# Designing a minibinder against a HEPN domain-containing protein

The binder covers a largely helical surface of a HEPN domain-containing protein from a Gammaproteobacteria bacterium, where exposed hydrophobic side chains lie among charged ones. The starting design, a 78-residue minibinder, meets this surface with its second and third helices.

Target sequence: MSKPTEDELATALESAKLMREKDNDPFYLGKTLLHYHYHMRFLEEVKNCAEAYLHSGLSDSGHRRLLQAIKRLHQEERRSANREDPALGL

Starting binder: SMADIIRALRRRAEDIRRRGPTRDSLSDFLRALLDAFDDFLDSDELDDDILEAFIDLFFIFFDLPYDFRRRGGDDDDG

Predicted complex (target, then binder):
Amino acid sequence: MSKPTEDELATALESAKLMREKDNDPFYLGKTLLHYHYHMRFLEEVKNCAEAYLHSGLSDSGHRRLLQAIKRLHQEERRSANREDPALGL
Amino acid sequence: SMADIIRALRRRAEDIRRRGPTRDSLSDFLRALLDAFDDFLDSDELDDDILEAFIDLFFIFFDLPYDFRRRGGDDDDG
């Protein structure tokens, strides 16, 4: 299964937003896509920061950026879990 | 398996902690961790337990006593 293109993803996200705005999301596809996309941004930020840190030769600034990205991801995972939702994200 | 890879990375972090981290050992560990994480992100099967294990590994990495700004950085200004 291939990844969606950037244009396909943008269209899907716009459609999901419209489903939520119109209160017309009976199968929760829009909610799920928006939630998952939001969480993926945190994951991608960690990946990008780790790559930059390695390429910087473990620089001090790279260390701080990666650590902050991981903390933001962890905080978001804790936020999602604290809703007492049995169907936790990701 | 991803679970096997994660267990190997945990063992490697323990070895690094026991021996004392160096720039090379930290860089090699982080490269291996990032490669595994990237494979996970590209997979079709996102698993919350595996994700949590990766988050733990990143925190383990930062908990290693890494201070290679050099303790000799007592302002040698040399």
């Amino acid at each position: 299964m291939s990844k969606p293109t950037e244009d396909e993803l943008a269209t899907a996200l716009e459609s999901a937003k419209l489903m939520r705005e119109k209160d017309n999301d009976p199968f929760y596809l829009g909610k799920t896509l928006l939630h998952y996309h939001y969480h993926m941004r945190f994951l991608e930020e960690v990946k990008n920061c780790a790559e930059a840190y390695l390429h910087s030769g473990l620089s001090d600034s790279g260390h701080r950026r990666l650590l902050q990205a991981i903390k933001r991801l962890h905080q978001e995972e804790r936020r999602s879990a604290n809703r007492e939702d049995p169907a936790l994200g990701l | 398996s991803m679970a096997d890879i994660i267990r190997a990375l945990r063992r490697r972090a323990e070895d690094i902690r026991r021996r004392g981290p160096t720039r090379d050992s930290l860089s090699d560990f982080l490269r291996a961790l990032l490669d595994a994480f990237d494979d996970f992100l590209d997979s079709d099967e996102l698993d919350d337990d595996i994700l949590e294990a990766f988050i733990d590994l990143f925190f383990i990495f930062f908990d290693l006593p890494y201070d290679f700004r050099r303790r000799g950085g007592d302002d040698d200004d040399g």

Structures and outcomes here are all computed, and none is measured. Each mutant is made from the running best and compared with it. Substitutions are always in the binder, and the residues they touch belong to the target.

## 1. L26V+L41F+F61L

In the starting design, L26 grazes the target's L58, L41 rests on L43 and K47, and F61 lies against Y53. Computed binding goes down. The model cannot place this mutant reliably, so there are no new contacts to read and no way to single out one substitution.

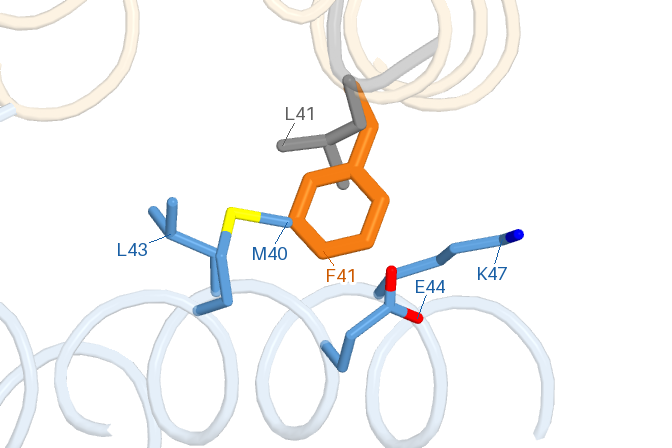
L41F near target M40, L43, E44 and K47, with the mutant laid onto the earlier pose, the old side chain gray, the new one orange and target residues blue. In every panel, a dashed line is a polar contact in that particular model; the text counts only contacts that most of the models share.

## 2. F61I

F61 sets its ring against the target's Y53. With isoleucine there, predicted affinity falls sharply, and no dependable pose emerges. Isoleucine is still hydrophobic, so the tyrosine probably favors a flat aromatic partner over a branched one.

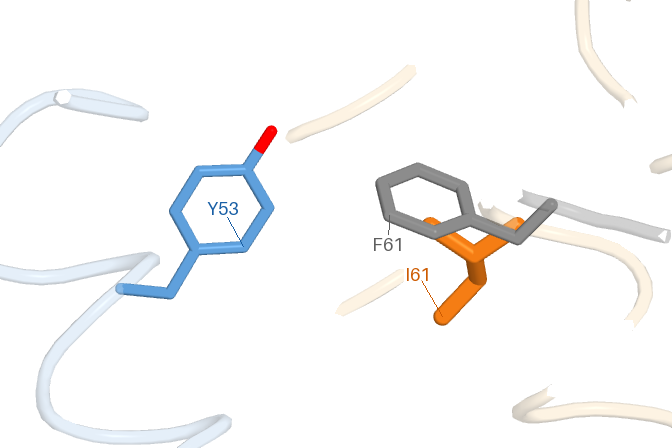
F61I beside target Y53.

## 3. L30V+F58Y+F59T

L30 touches the target's Y53 and L54, F58 sits on V46 and I70, and F59 covers I70 and H74. The mutant is far less likely to bind, by the model, and its placement is uncertain. Shortening two side chains and adding hydroxyl groups may spoil the hydrophobic center of the interface.

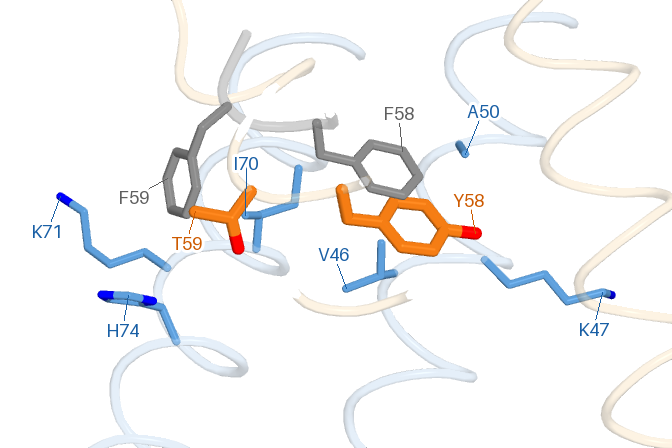
F58Y and F59T near target V46, A50, I70 and H74.

## 4. F62W

F62 nestles among the target's H63, L66, L67 and I70. Tryptophan is predicted to impair binding severely. The model settles on no clear arrangement, perhaps because the double ring is too large for this site.

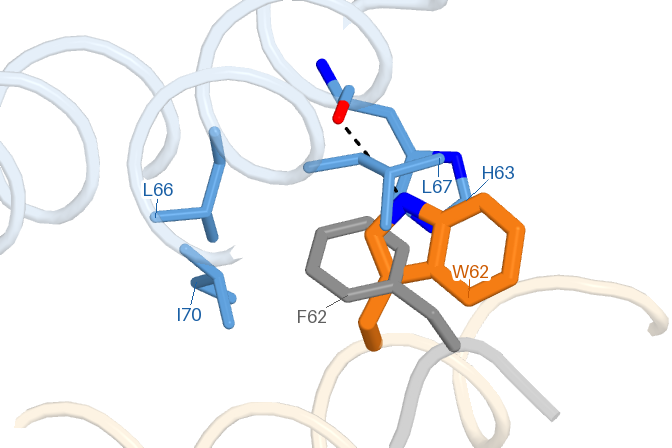
F62W among target H63, L66, L67 and I70.

## 5. R23Y+D48R+F58W

R23 hydrogen-bonds to the backbone of the target's G57, D48 has no steady partner, and F58 contacts V46 and I70. Predicted affinity falls. Y23 lies on G57 and L58, R48 forms a salt bridge with E77, and W58 additionally reaches A50 and L66. The lost hydrogen bond or the bulk of tryptophan may outweigh these gains.

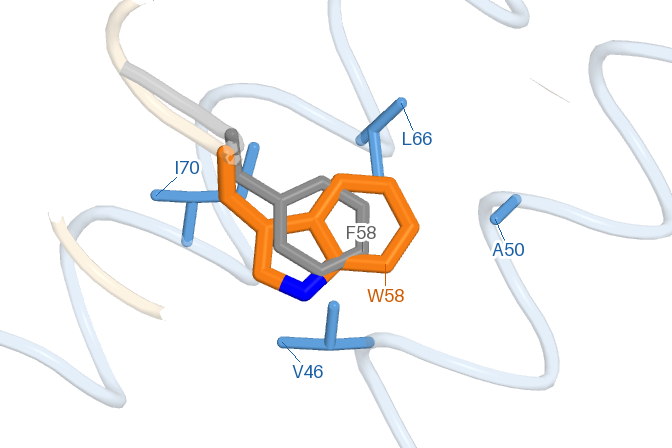
F58W with target V46, A50, L66 and I70.

## 6. F58M+F59T+F61Q+R69K

The three phenylalanines together cover the target's V46, Y53, I70 and H74, while R69 brushes D60. Computed binding drops steeply, leaving no trustworthy pose. Stripping these rings from the third helix is a likelier cause than the conservative exchange of arginine for lysine.

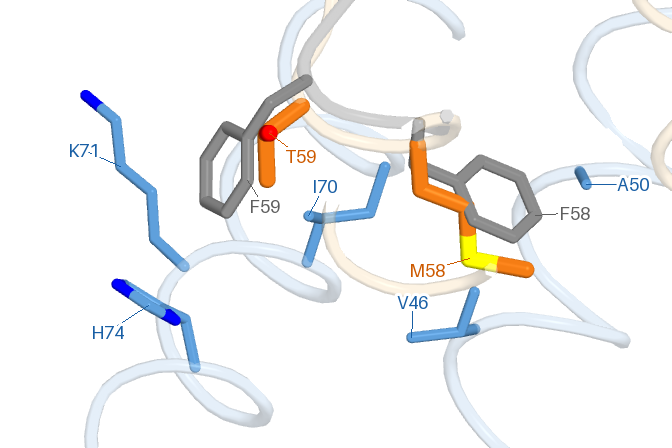
F58M and F59T near target V46, A50, I70 and H74, with the mutant laid onto the earlier pose.

## 7. S27Y+L41I+G78S

S27 only skims the target's L54 and L58, L41 contacts L43 and K47, and G78 has no lasting contact. This combination is predicted to improve binding and becomes the running best. Y27 packs against both leucines, I41 adds M40, and the binder's F59 picks up K71, while S78 stays free. Wider hydrophobic coverage at both ends of the second helix plausibly explains the gain.

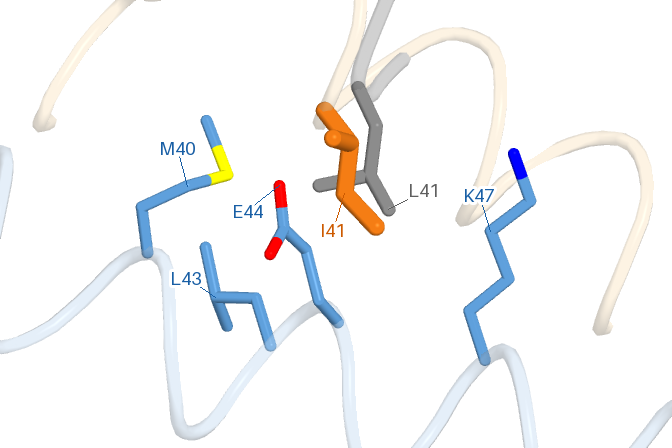
L41I with target M40, L43, E44 and K47.

## 8. D48S+F59N+F61K

D48 sits near the like-charged E77 of the target, F59 spans I70, K71 and H74, and F61 meets Y53. By the model, the mutant is much less likely to bind, and it has no reliable pose. Any relief of repulsion is probably swamped by replacing two aromatic rings with polar groups.

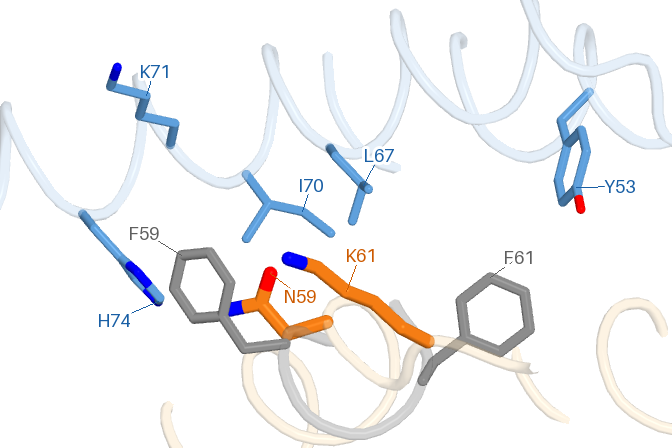
F59N and F61K near target Y53, I70, K71 and H74.

## 9. L30W

In the running best, L30 fits against the target's Y53, L54 and L66. Predicted affinity plunges with tryptophan, and the model cannot dock the mutant with confidence. The space between the helices here seems too tight for so large a ring.

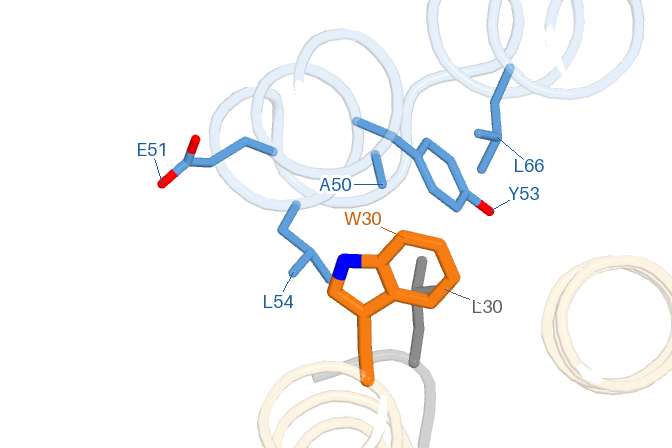
L30W near target A50, Y53, L54 and L66.

## 10. F62L

F62 now touches the target's H63, L66 and L67. Computed binding goes up with leucine, and the substitution is carried forward. L62 keeps those partners and adds a backbone hydrogen bond to H63. Elsewhere in the binder, F59 gains L67 and L30 loses L66. Given the result with tryptophan, a smaller side chain probably lets the helix seat better.

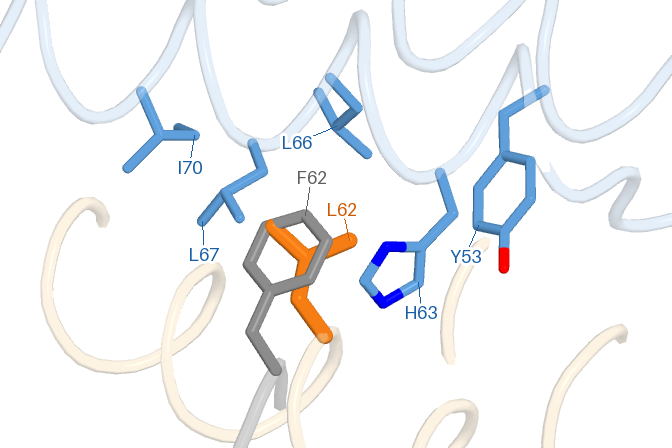
F62L with target H63, L66 and L67.

## 11. F37L

F37 rests on the target's L43 and V46. Leucine is predicted to impair binding. L37 keeps L43 but trades V46 for K47, and new contacts from the binder's F40, D48 and I55 do not compensate. The ring's longer reach toward V46 appears to matter.

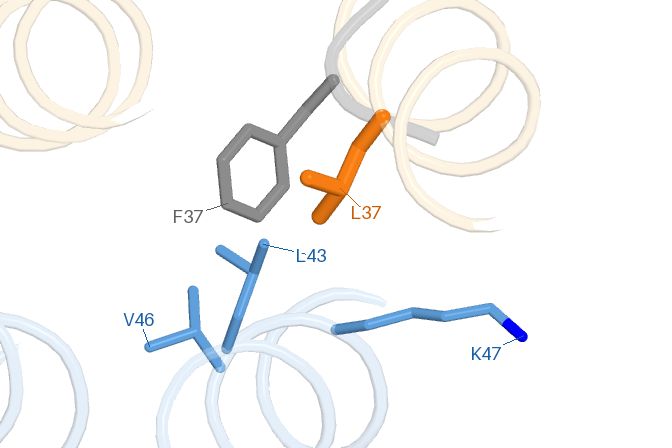
F37L with target L43, V46 and K47.

## 12. Y27V+D42S+L62Y

Y27 lies on the target's L54, D42 forms a salt bridge with K3, and L62 engages H63, L66 and L67. Predicted affinity falls a long way. The binder shifts: V27 meets L58, S42 has no partner, and Y62 moves to L67, I70 and K71, losing the hydrogen bond to H63. Bulk at position 62 may again be the trouble, though the lost salt bridge could contribute.

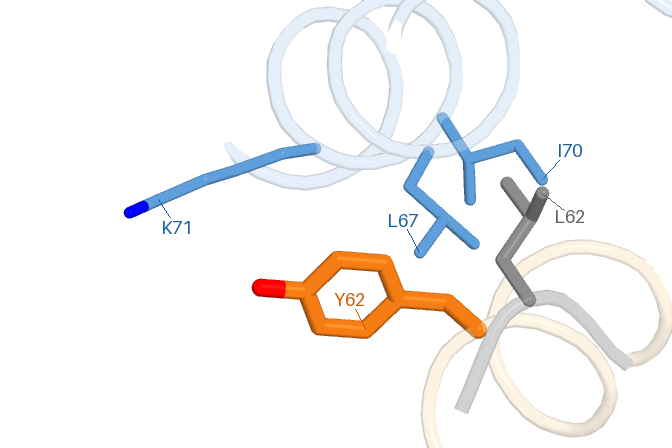
L62Y near target L67, I70 and K71, with the old binder laid onto the new pose.

## 13. L30F+I41M+F58M

L30 contacts the target's Y53 and L54, I41 covers M40, L43 and K47, and F58 touches V46, L66 and I70. Computed binding goes down markedly. F30 spreads onto A50 and L66, M41 swaps M40 for E44, and M58 lets go of L66. Everything stays hydrophobic, which suggests a problem of shape, such as crowding at position 30 or the missing ring at 58.

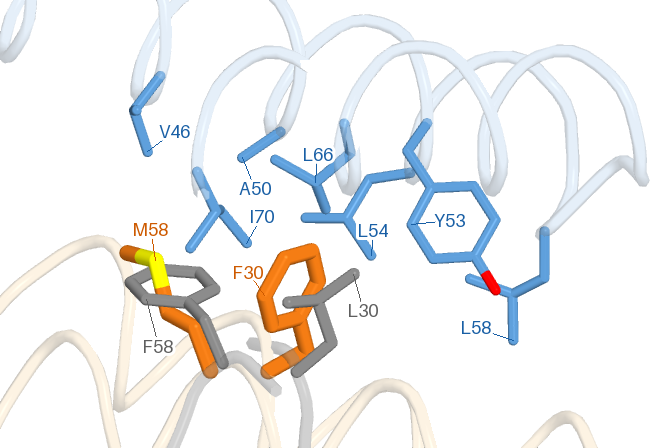
L30F and F58M near target V46, A50, Y53, L54, L66 and I70.

## 14. F37W+I41Y+L46E

F37 sits on the target's L43 and V46, I41 on M40, L43 and K47, and the loop residue L46 grazes M40. The model rates this mutant far less likely to bind. W37 retains only L43, Y41 only M40, and E46 lies against Y36. The binder's L34 and D38 also lose packing against K47, as if the larger rings prop the second helix away.

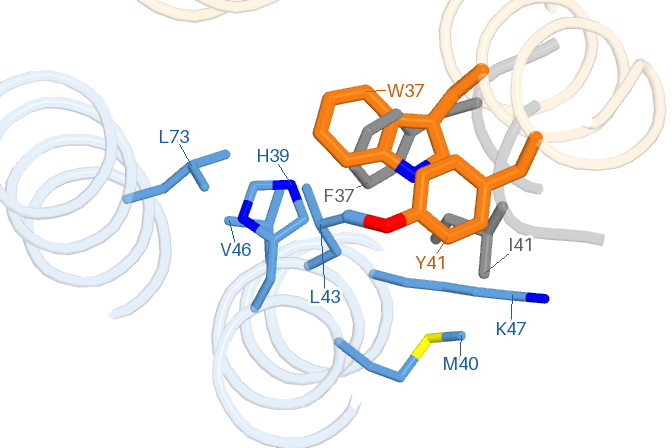
F37W and I41Y near target M40, L43, V46 and K47.

## 15. L51F

L51 lightly touches the target's H39, L43, L73 and E77. Phenylalanine is predicted to impair binding greatly. F51 packs more fully against the same residues, so the contacts do not explain the loss, although a rigid ring might act as a wedge.

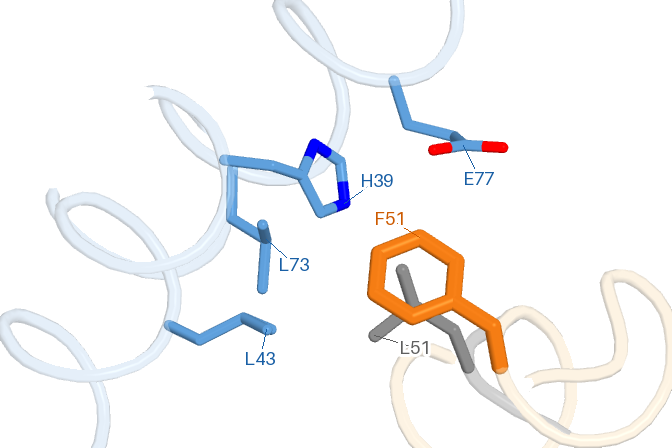
L51F among target H39, L43, L73 and E77.

## 16. L34I+L51T+P65V+D67I

L34 contacts the target's K47, A50 and E51, and L51 skims H39, L43, L73 and E77. The binder's P65 and D67 have no steady partners. Predicted affinity rises, making this the running best.

I34 trades K47 for L54, T51 settles on L73 and E77, V65 brushes Y53 and H63, and I67 remains free. The binder's R31 gains a salt bridge with E51, while L30 loses Y53 and F59 loses K71 and H74. The salt bridge, a compact residue at 51 or the removal of proline from a helix could each help, but none is tested alone.

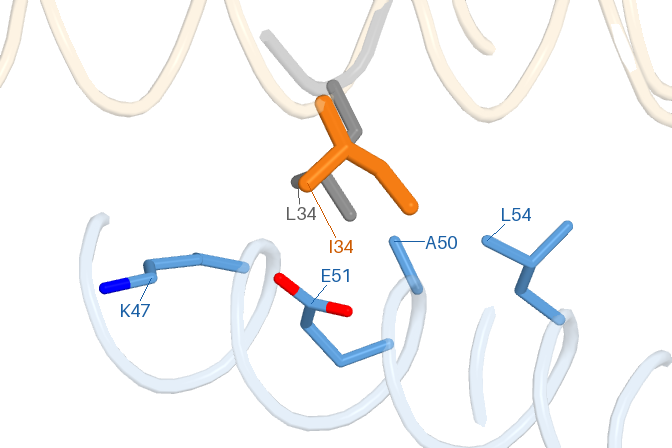
L34I with target K47, A50, E51 and L54.

## 17. R31I+D44M+T51Y+I55L

R31 pairs with the target's E51 and leans on L54, D44 grazes M1, T51 touches L73 and E77, and I55 covers L73 and H74. Computed binding goes down. I31 keeps L54 but cannot form the salt bridge, M44 has no steady partner, Y51 meets L43 and E77, and L55 loses H74. The missing charge pair and another ring at 51 are both plausible causes.

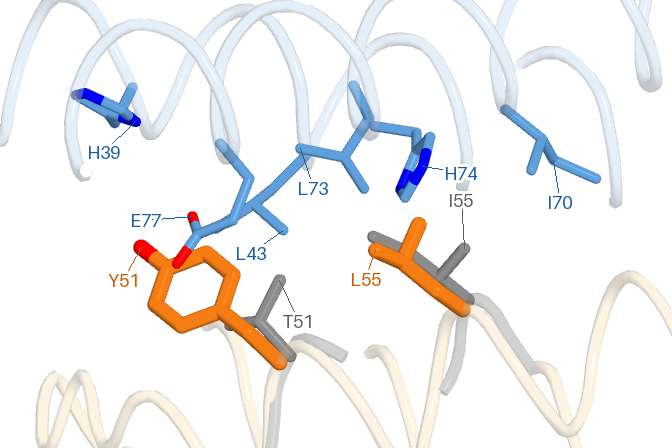
T51Y and I55L near target L43, L73, H74 and E77.

## 18. I41P+L46D+F61H

I41 and L46 together cover the target's Y36, M40, L43 and K47, and F61 rests on Y53. Predicted affinity falls heavily. P41 and D46 have no steady contacts, H61 only skims Y53 and L58, and the binder's D42 loses its salt bridge with K3. Proline probably disturbs the helix, and aspartate is a poor match for the hydrophobic patch.

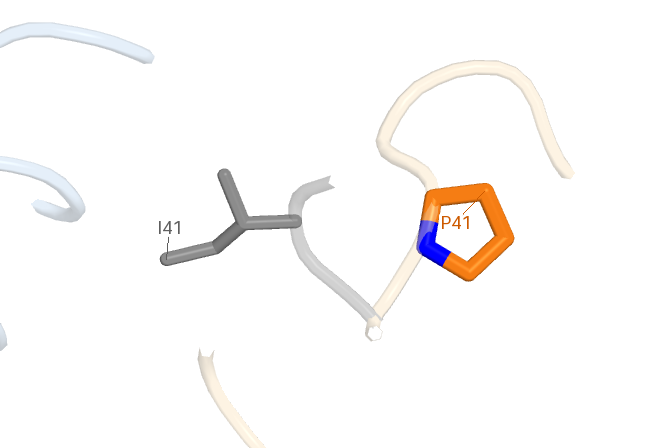
I41P, with the old binder laid onto the new pose and no target residue close enough to draw.

## The resulting design

The best design overall is mutant 16, which carries S27Y+L34I+L41I+L51T+F62L+P65V+D67I+G78S. Its modelled interface is confident, and its predicted binding is far better than that of the starting design.

Final binder: SMADIIRALRRRAEDIRRRGPTRDSLYDFLRALIDAFDDFIDSDELDDDITEAFIDLFFIFLDLVYIFRRRGGDDDDS

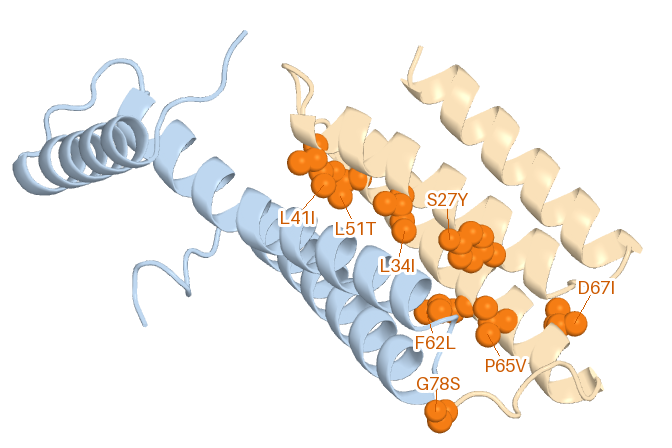
The whole final complex, with the target pale blue, the binder pale orange and side chains that differ from the start as orange spheres.

## What the target wants

The predictions favor phenylalanine at binder position 37, over the target's L43 and V46, and at 61, against Y53. They also favor keeping F58 and F59 around the target's I70, although these are only varied alongside other substitutions.

Around these rings, the model prefers medium aliphatic side chains: leucine at 30 beside the target's L54 and at 62 beside H63 and L67. The best design also has Y27 and I34 on the target's L54, I41 and L46 over M40 and L43, and a small T51 with I55 near L73. Its salt bridges join binder R31, D38, D42 and R69 to target E51, K47, K3 and D60, respectively.

The predictions argue against large rings at 30, 51 and 62, and against polar replacements for the central hydrophobic residues. Extra contacts alone do not raise computed binding, which seems to depend on each side chain fitting the space available.